A phenylalanine on a helix, with a second one two residues further along, gives this site its character: two aromatic rings offered to a binder among small alanines. The site belongs to the phage tail assembly protein of Roseovarius sp. HI0049, perhaps only one domain of it. Its sequence is:

Target: MTKLKLEVPISHGGRTIRAVRIRRIPNRYIPKLCRAAEGDAFGFAEVAVALMTRLPEEVVGEFDAADFKRLALMLDRAIPKKLTTR

The binder is a nanobody, a single antibody domain that meets its target mainly through three loops, CDR1, CDR2 and CDR3. It begins as:

Starting binder: QVQLQESGGGLVQAGGSLRLSCAASGSQGPTVIVGWYRQAPGKQRELVAVIVSNQEFGADSVKGRFTISRDNAKNTVYLQMDSLRPEDTAVYYCNALLFVWWVWIYWGQGTQVTVSS

Predicted structure:
């Protein structure tokens, strides 16, 4: 179970988030990932990061750009490999 | 600035193949997420395939016929299109999430694919 410490802590619901946990995305979220991808790469990344961290999408939208980058780079290990049609 | 350039489109007979390229110029790092989208006349743009690092994800409509891949040395993402059908006729766009200064999202200008029966 991996934790990532945020470079820039954020506030949500009156609490400060200083670190996030990195988890694999369960297969049941494949349809949600497909729908997010229909828009563009950024929208896909936001939804995927939210699922990977078990945080609401509005919280992910509050991350500092550097922290979002670090999280997005971890997506290849969290996204179900069975999403591909190959 | 970073620019995306699609290439590889053209006219092809049904059952044929094409390989589209999406090259990123001006980027200091690898593309993280690249998606291919297409838009046929009078229709909304739709997802074709996405690659996240080295893992690919494709839409059901092209399942088994299109493959997305990347060559990190050339900073280029490819869409291999096999068993082409007339309904695949569209302008194909790439869209990428890149981590360069201040601008993370880029769209290419599009490349036309026309599949004749």
């Amino acid at each position: 179970m991996t934790k990532l410490k945020l470079e820039v802590p954020i506030s949500h619901g009156g609490r400060t988030i200083r670190a996030v946990r990195i988890r694999r995305i369960p297969n049941r979220y494949i349809p949600k990932l497909c729908r997010a991808a229909e828009g563009d790469a950024f929208g896909f990344a936001e939804v995927a990061v939210a699922l990977m961290t078990r945080l609401p999408e509005e919280v992910v939208g509050e991350f500092d750009a550097a922290d979002f980058k670090r999280l997005a780079l971890m997506l290849d290990r969290a996204i179900p490999k069975k999403l591909t049609t190959r | 600035q970073v620019q995306l350039q699609e290439s590889g489109g053209g006219l092809v007979q049904a059952g044929g193949s094409l390989r589209l390229s999406c090259a990123a110029s001006g980027s200091q790092g690898p593309t993280v997420i690249v998606g291919w989208y297409r838009q046929a006349p009078g229709k909304q743009r739709e997802l074709v395939a996405v690659i996240v690092s080295n893992q690919e994800f494709g839409a059901d409509s092209v399942k088994g016929r299109f493959t997305i891949s990347r060559d990190n040395a050339k900073n280029t993402v490819y869409l291999q299109m096999d068993s082409l059908r007339p309904e695949d006729t569209a302008v194909y766009y790439c869209n990428a999430l890149l981590f360069v200064w201040w601008v993370w999202i880029y769209w290419g200008q599009g490349t036309q694919v026309t599949v004749s029966s």

Residues are numbered sequentially along each chain. Every complex described here is a model, and every verdict on binding is a prediction drawn from such models, not a measurement.

The rings are target Phe42 and Phe44. Near them lie Ala41, Ala45 and, on other helices, Ala65, Phe68, Lys69, Ala72 and Leu73. Asp76 brings a negative charge, and a strand from Lys82 to Thr85 borders the site. In the starting model, the binder's CDR3 covers Phe42 with Leu97, Trp104 and Ile105, its CDR1 residue Ile33 lies against Ala41, Phe44 and Ala45, and its CDR2 spans Asp76 and the strand.

The first step makes four replacements: V50A, F57A, N95R and F99Y. In the parent, binder Val50 lies lightly near target Ala37, Phe57 fills a space by Cys34 and Leu83, Asn95 sits against Asp40 while its side chain hydrogen-bonds to the backbone of Ala41, and Phe99 covers Lys69 and Ala72. If the binder undergoes all four, its complex with the target is predicted to form less readily. The model no longer settles on a trustworthy pose, so no new contacts can be read. Alanine's small side chain probably leaves space unfilled at position 57, but the loss cannot be assigned to any one replacement. The parent stays.

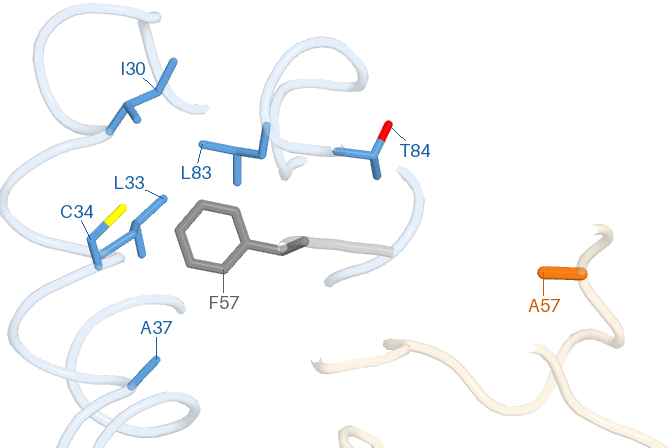
F57A is shown with the old side chain gray, the new one orange and target residues, including Cys34 and Leu83, blue, the variant being laid onto the earlier pose. Only one of the repeated predictions is pictured each time, with dashes for its possible hydrogen bonds; the text counts only contacts that most of the models share.

The next step is E56L, in CDR2. Glu56 only grazes target Leu83. Binding is what is examined for this variant, and the predicted result is parity with the parent, which is kept. Leu56 grazes the same residue. The contact is slight with either side chain, which may be why exchanging a charged one for a greasy one matters so little.

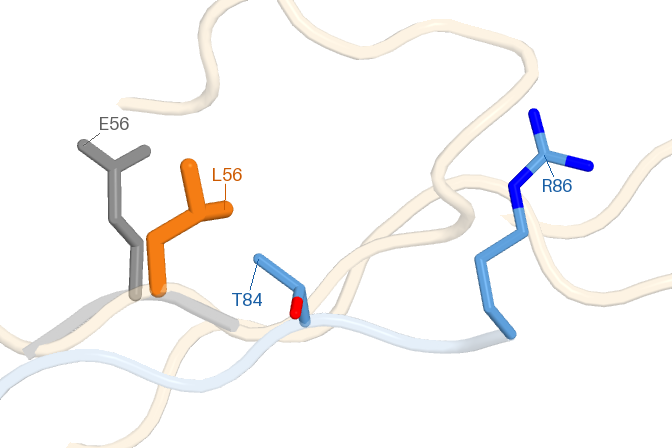
E56L is shown beside target Thr84 and Arg86.

Three replacements follow together: Q55I, E56Y and F99W. The side chain of Gln55 hydrogen-bonds to the backbone of target Asp76, Glu56 grazes Leu83, and Phe99 covers Lys69 and Ala72. Applied to the parent, the set is predicted to be binding-neutral, and it is not carried forward. Ile55 gives up the hydrogen bond but lies against Asp76 and Thr84, Tyr56 lightly touches the strand and Arg86, and Trp99 adds Leu73. New nonpolar contact may offset the lost hydrogen bond, though the set cannot show which change does what.

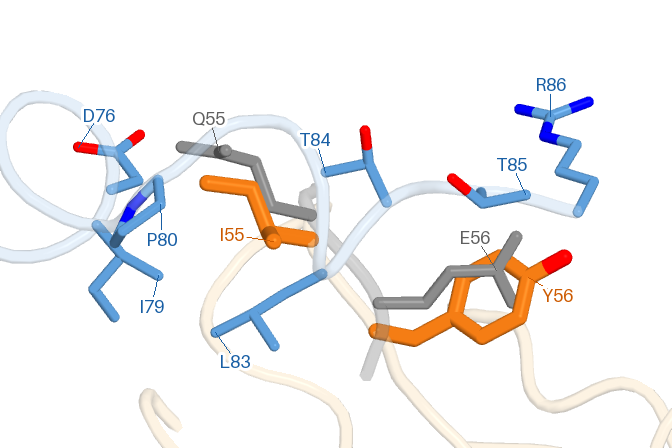
Q55I and E56Y are shown near target Asp76, Leu83, Thr84 and Arg86.

L97I comes next, in CDR3, where Leu97 rests on target Phe42. If the binder undergoes this replacement, its complex is expected to form as readily as before, and the parent stands. Ile97 still covers Phe42 and also meets Ala41. The two side chains are equally nonpolar and alike in size, which plausibly explains the tie.

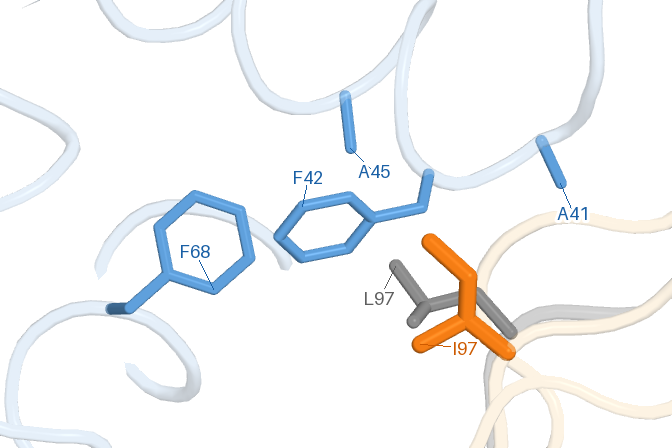
L97I is shown with target Ala41, Phe42, Ala45 and Phe68.

The following step combines Q55T, W102F, V103L and I105S. Gln55 holds the backbone of target Asp76 through its side chain, Ile105 lies on Phe42, and Trp102 and Val103 have no steady contact with the target. Binding is examined for the four together, and the result is a predicted gain over the parent, so this variant becomes the new parent. Leu103 now reaches Phe68, and Ser105 touches Ala41 as well as Phe42. Thr55 merely skims Pro80 and Lys81, and Phe102 still lacks a steady contact. Elsewhere, Leu97 gains Ala41 while Phe99 loses Ala72. Leucine's extra length over valine may help at position 103, but the gain belongs to the set.

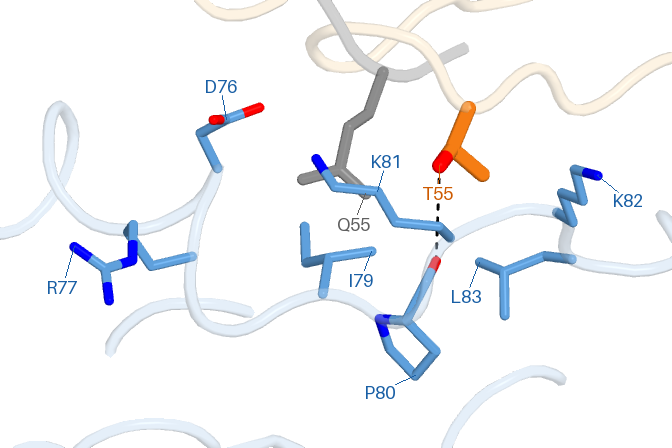
Q55T is shown near target Asp76, Pro80 and Lys81.

S53K, T55G and F57L are then made in CDR2. In this parent, Ser53 lies against target Asp76, Thr55 skims Pro80 and Lys81, and Phe57 packs between Phe44 and Leu83. Applied to the parent, the trio is predicted to be binding-neutral and is set aside. Lys53 stays on Asp76, Gly55 touches nothing steadily, and Leu57 moves its contact to Cys34. The contacts do not reveal whether helpful and harmful changes cancel here.

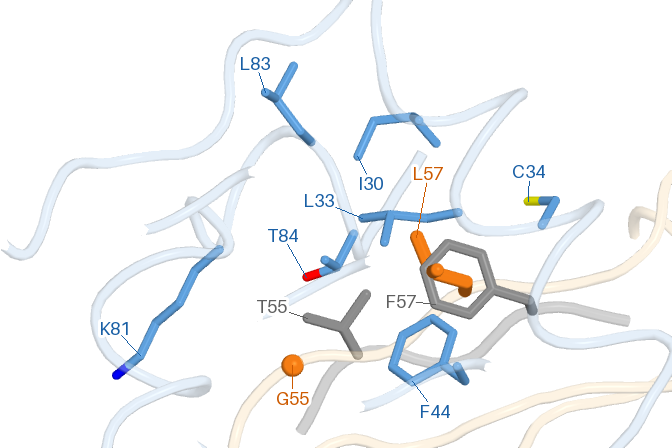
F57L and T55G are shown with target Cys34, Phe44, Lys81 and Leu83.

I33M changes CDR1, where Ile33 nestles among target Ala41, Phe44 and Ala45. If the binder undergoes it, the complex is predicted to form as readily, and the parent is unchanged. Met33 keeps Ala41 and Phe44 but releases Ala45, while binder Phe57 picks up Ala37. Methionine is also nonpolar, so the character of the contact probably survives.

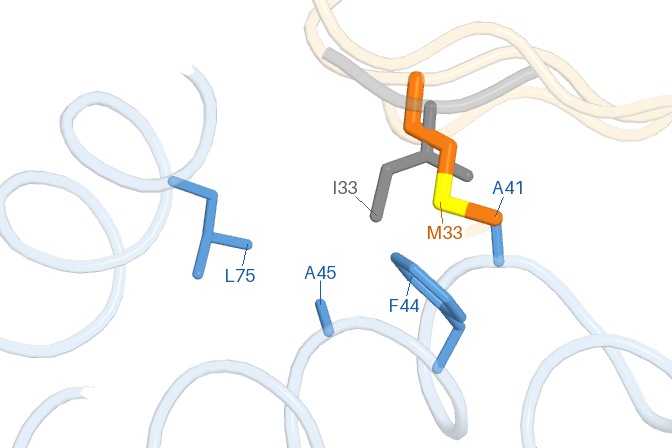
I33M is shown with target Ala41, Phe44, Ala45 and Leu75.

S105Y is next. Ser105, in CDR3, fits against target Ala41 and Phe42. Binding is examined for this variant, and the result is a predicted loss relative to the parent, which is retained. The model offers no pose firm enough to read contacts from. Tyrosine is far bulkier than serine, and the likeliest reading is that it crowds this spot.

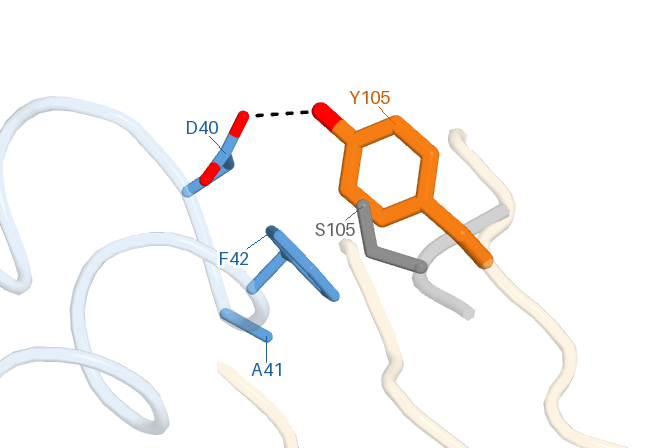
S105Y is shown with target Asp40, Ala41 and Phe42.

F99L replaces an aromatic ring with a smaller nonpolar side chain; Phe99 lies on target Lys69. Applied to the parent, it is predicted to be binding-neutral and is not adopted. Leu99 stays on Lys69, adds Leu73, and hydrogen-bonds to Lys69 through its own backbone, while Leu97 loses Ala41. A nonpolar side chain seems sufficient here, with or without a ring.

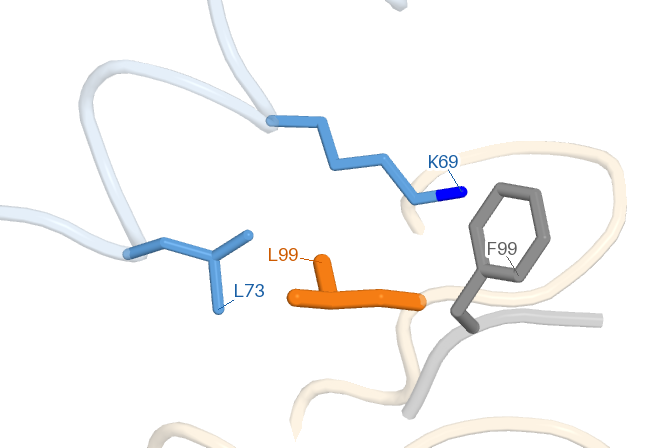
F99L is shown with target Lys69 and Leu73.

S53E places a negative charge where Ser53 lies against target Asp76, itself negative. If the binder undergoes this replacement, its complex is predicted to form as readily, and the parent remains. Glu53 still lies against Asp76, and the backbone of Thr55 gains a hydrogen bond to that aspartate. Like charges should repel, so the tie suggests that charge at position 53 carries little weight.

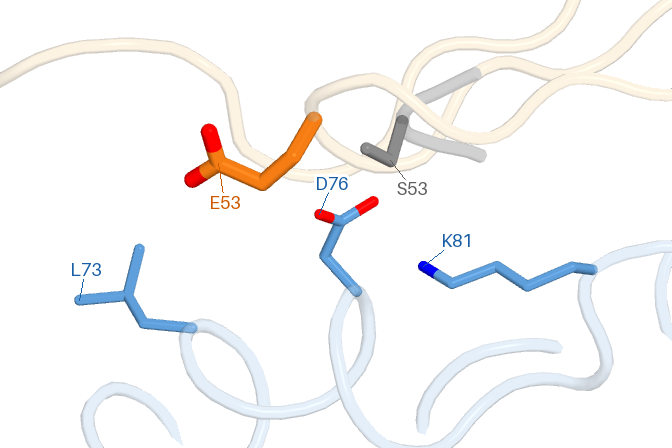
S53E is shown with target Leu73, Asp76 and Lys81.

Another CDR2 trio follows: V52L, S53R and G58Q. Val52 packs on target Phe44 and Ile79, Ser53 lies against Asp76, and Gly58 has no steady contact. Binding is examined for the trio, and the result is a predicted gain over the parent; all three replacements are carried forward. Leu52 covers Phe44 and Leu75. The backbones of Arg53 and Thr55 each hydrogen-bond to Asp76, and the backbone of Gln58 pairs with those of Leu83 and Thr85. Thr55 also lies on Lys81, and Val32 on Lys69. Much of what is new is backbone bonding, so the loop may simply sit better against the target; no single replacement can be credited.

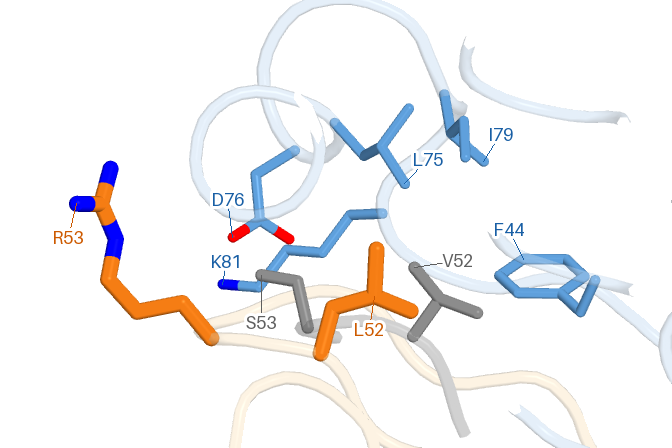
V52L and S53R are shown with target Phe44, Leu75, Asp76, Ile79 and Lys81.

A59E alters the small residue that closes CDR2, where Ala59 brushes target Thr84 and Thr85. Applied to the parent, it is predicted to disfavor binding strongly, and it is dropped. The modelled complex loses its definition. Glutamate is both larger than alanine and charged, and either property could disturb so close an approach to the strand.

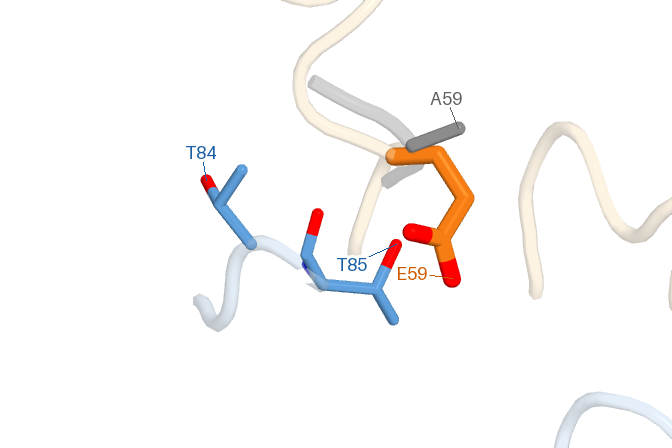
A59E is shown beside target Thr84 and Thr85, laid onto the earlier pose.

N95H, F99W and L103I are made together in CDR3. Asn95 sits on target Asp40 and its side chain hydrogen-bonds to the backbone of Ala41; Phe99 lies on Ala65 and Lys69; Leu103 lies on Phe68 and Lys69. If the binder undergoes all three, its complex is predicted to form much less readily, so the parent holds. No dependable arrangement emerges from the model. Histidine is bulkier than asparagine and may not fit as well, but the other two changes could share the blame.

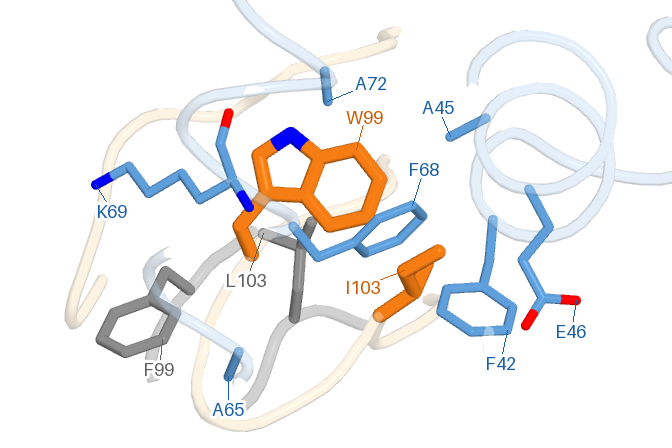
F99W and L103I are shown near target Ala65, Phe68 and Lys69, laid onto the earlier pose.

F99Y now stands alone, with Phe99 on target Ala65 and Lys69. Binding is examined for this variant, and the result is a predicted loss relative to the parent, which is kept. Tyr99 packs on Lys69 and Leu73, and its backbone hydrogen-bonds to Lys69. Binder Tyr37 and Phe57 gain contacts, while Val32 loses Lys69 and Ala72 and Thr55 loses Lys81. Leu99 made similar local contacts without a penalty, so these do not explain the loss; tyrosine's polar hydroxyl may be unwelcome among nonpolar neighbors.

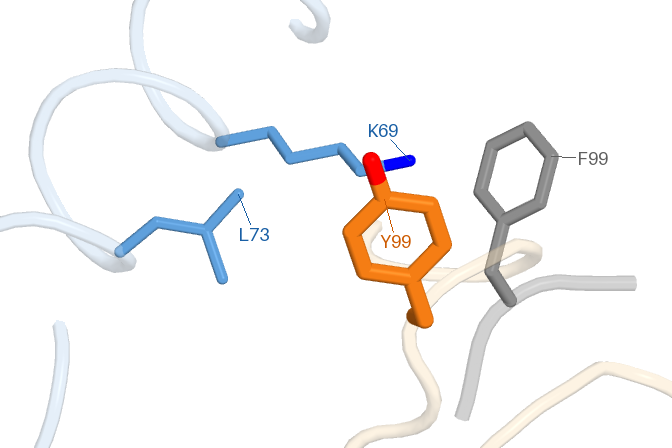
F99Y is shown with target Lys69 and Leu73, the old binder being laid onto the new pose.

N54H acts at the tip of CDR2, where the backbone of Asn54 hydrogen-bonds to target Asp76. Applied to the parent, it is predicted to be binding-neutral, and Asn54 stays. His54 keeps the backbone bond and lays its side chain against Asp76. That added contact apparently brings no net benefit.

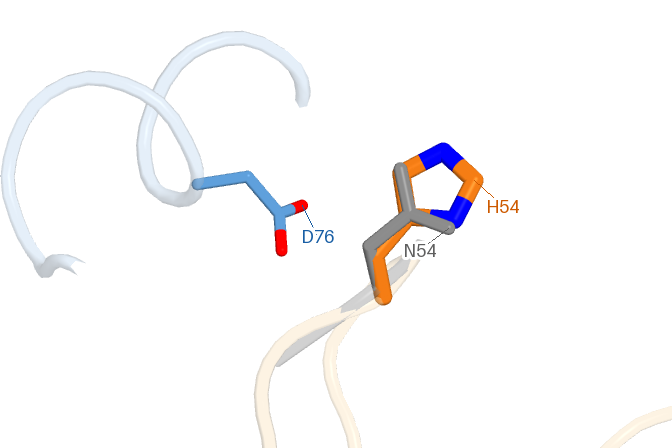
N54H is shown with target Asp76.

F57L is made again, this time alone and in the newer parent, where Phe57 packs on target Cys34, Phe44, Ile79 and Leu83. If the binder undergoes it, its complex is predicted to form much more readily, and Leu57 is carried forward. Leu57 keeps Cys34 and Leu83, gains Thr85, and leaves Phe44 and Ile79; Val32 loses Lys69. The contacts do not account for so large a gain. Leucine's smaller nonpolar side chain may fit this space with less strain.

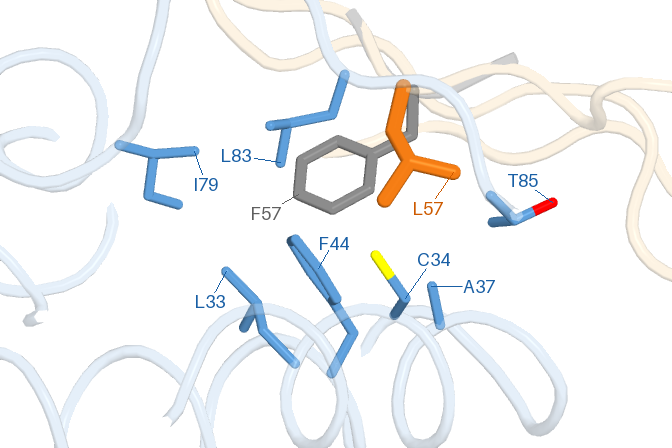
F57L is shown with target Cys34, Phe44, Ile79, Leu83 and Thr85.

S105R returns to the serine resting on target Ala41 and Phe42. Binding is examined for this variant, and the result is a large predicted loss relative to the parent, which stays. Arg105 finds no steady contact. Phe99 loses Ala65 and Leu103 loses both Phe68 and Lys69, although Leu52 and Asp60 gain contacts elsewhere. A long side chain, like tyrosine before it, seems not to fit here, and arginine's charge has no evident partner.

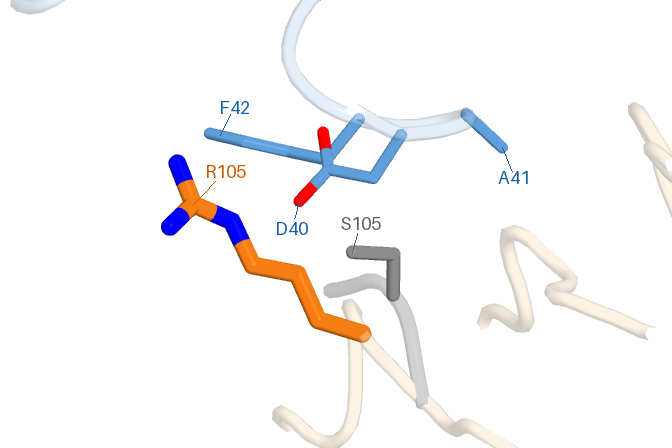
S105R is shown with target Asp40, Ala41 and Phe42.

N54T revisits the CDR2 tip, where Asn54 meets target Asp76 through its backbone alone. Applied to the parent, it is predicted to favor binding, and the variant becomes the new parent. Thr54 keeps the backbone bond while its side chain hydrogen-bonds to Asp76 and Lys81. Leu47 also gains Thr85, and Leu57 gains Ala37. The new side-chain hydrogen bonds, absent with histidine, are a reasonable source of the gain.

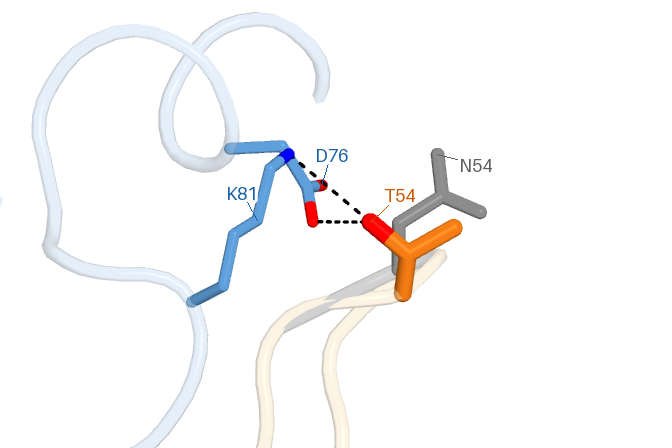
N54T is shown with target Asp76 and Lys81.

N95F tests the asparagine that sits on target Asp40 and bonds through its side chain to the backbone of Ala41. If the binder undergoes it, its complex is predicted to form much less readily, and Asn95 is retained. Phe95 packs on Ala37 instead, and the whole pose shifts: Val32 leaves Ala72 and Leu73, and Ile33 leaves Ala41, despite scattered gains elsewhere. Phenylalanine's side chain cannot hydrogen-bond as asparagine's does, which probably contributes to the loss.

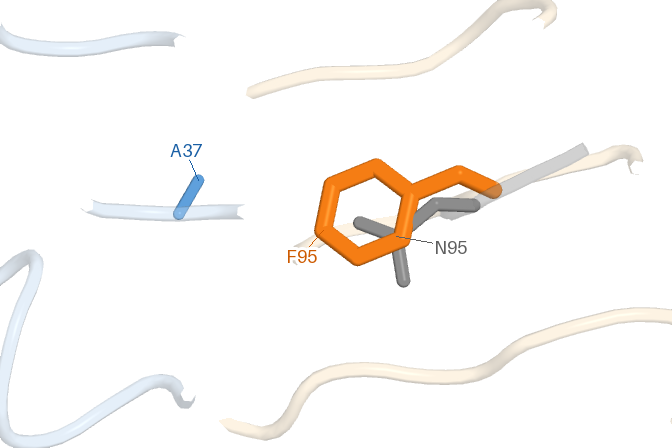
N95F is shown with target Ala37, the old binder being laid onto the new pose.

The best design overall is therefore the parent that carries N54T, predicted to bind far better than the starting binder:

Final binder: QVQLQESGGGLVQAGGSLRLSCAASGSQGPTVIVGWYRQAPGKQRELVAVILRTTELQADSVKGRFTISRDNAKNTVYLQMDSLRPEDTAVYYCNALLFVWFLWSYWGQGTQVTVSS

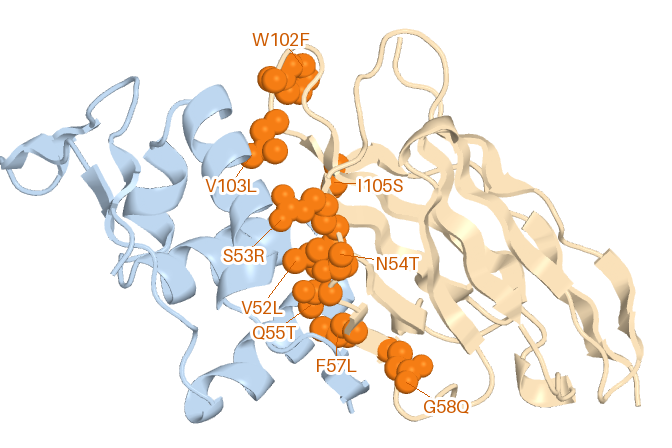
The whole final complex is shown with the target pale blue, the binder pale orange and the side chains that differ from the start as orange spheres.

What the predictions favor is a binder that serves two surfaces at once. Over the helices, they favor nonpolar side chains: isoleucine or methionine at 33, leucine or isoleucine at 97 against Phe42, and phenylalanine or leucine at 99, where tyrosine is disfavored. Leucine at 103 and Trp104 complete this cover in the final model, though neither has been isolated. Position 105 calls for something compact such as serine; tyrosine and arginine both fail there. Asn95 is best left alone, since phenylalanine is strongly disfavored and the sets containing arginine or histidine also lose.

Along Asp76 and the strand, CDR2 works largely through its backbone, from position 53 to 58. Threonine at 54 adds side-chain hydrogen bonds to Asp76 and Lys81. Leucine at 57 is strongly favored in the later parent, though it was neutral within an earlier set. Ala59 should stay small and uncharged, as glutamate there is heavily penalized. Positions 53 and 56 appear forgiving, and the benefits of Leu52, Arg53, Thr55 and Gln58 remain tied to the sets in which they arrived. The things to avoid are bulk at 105, charge at 59 and the loss of asparagine at 95.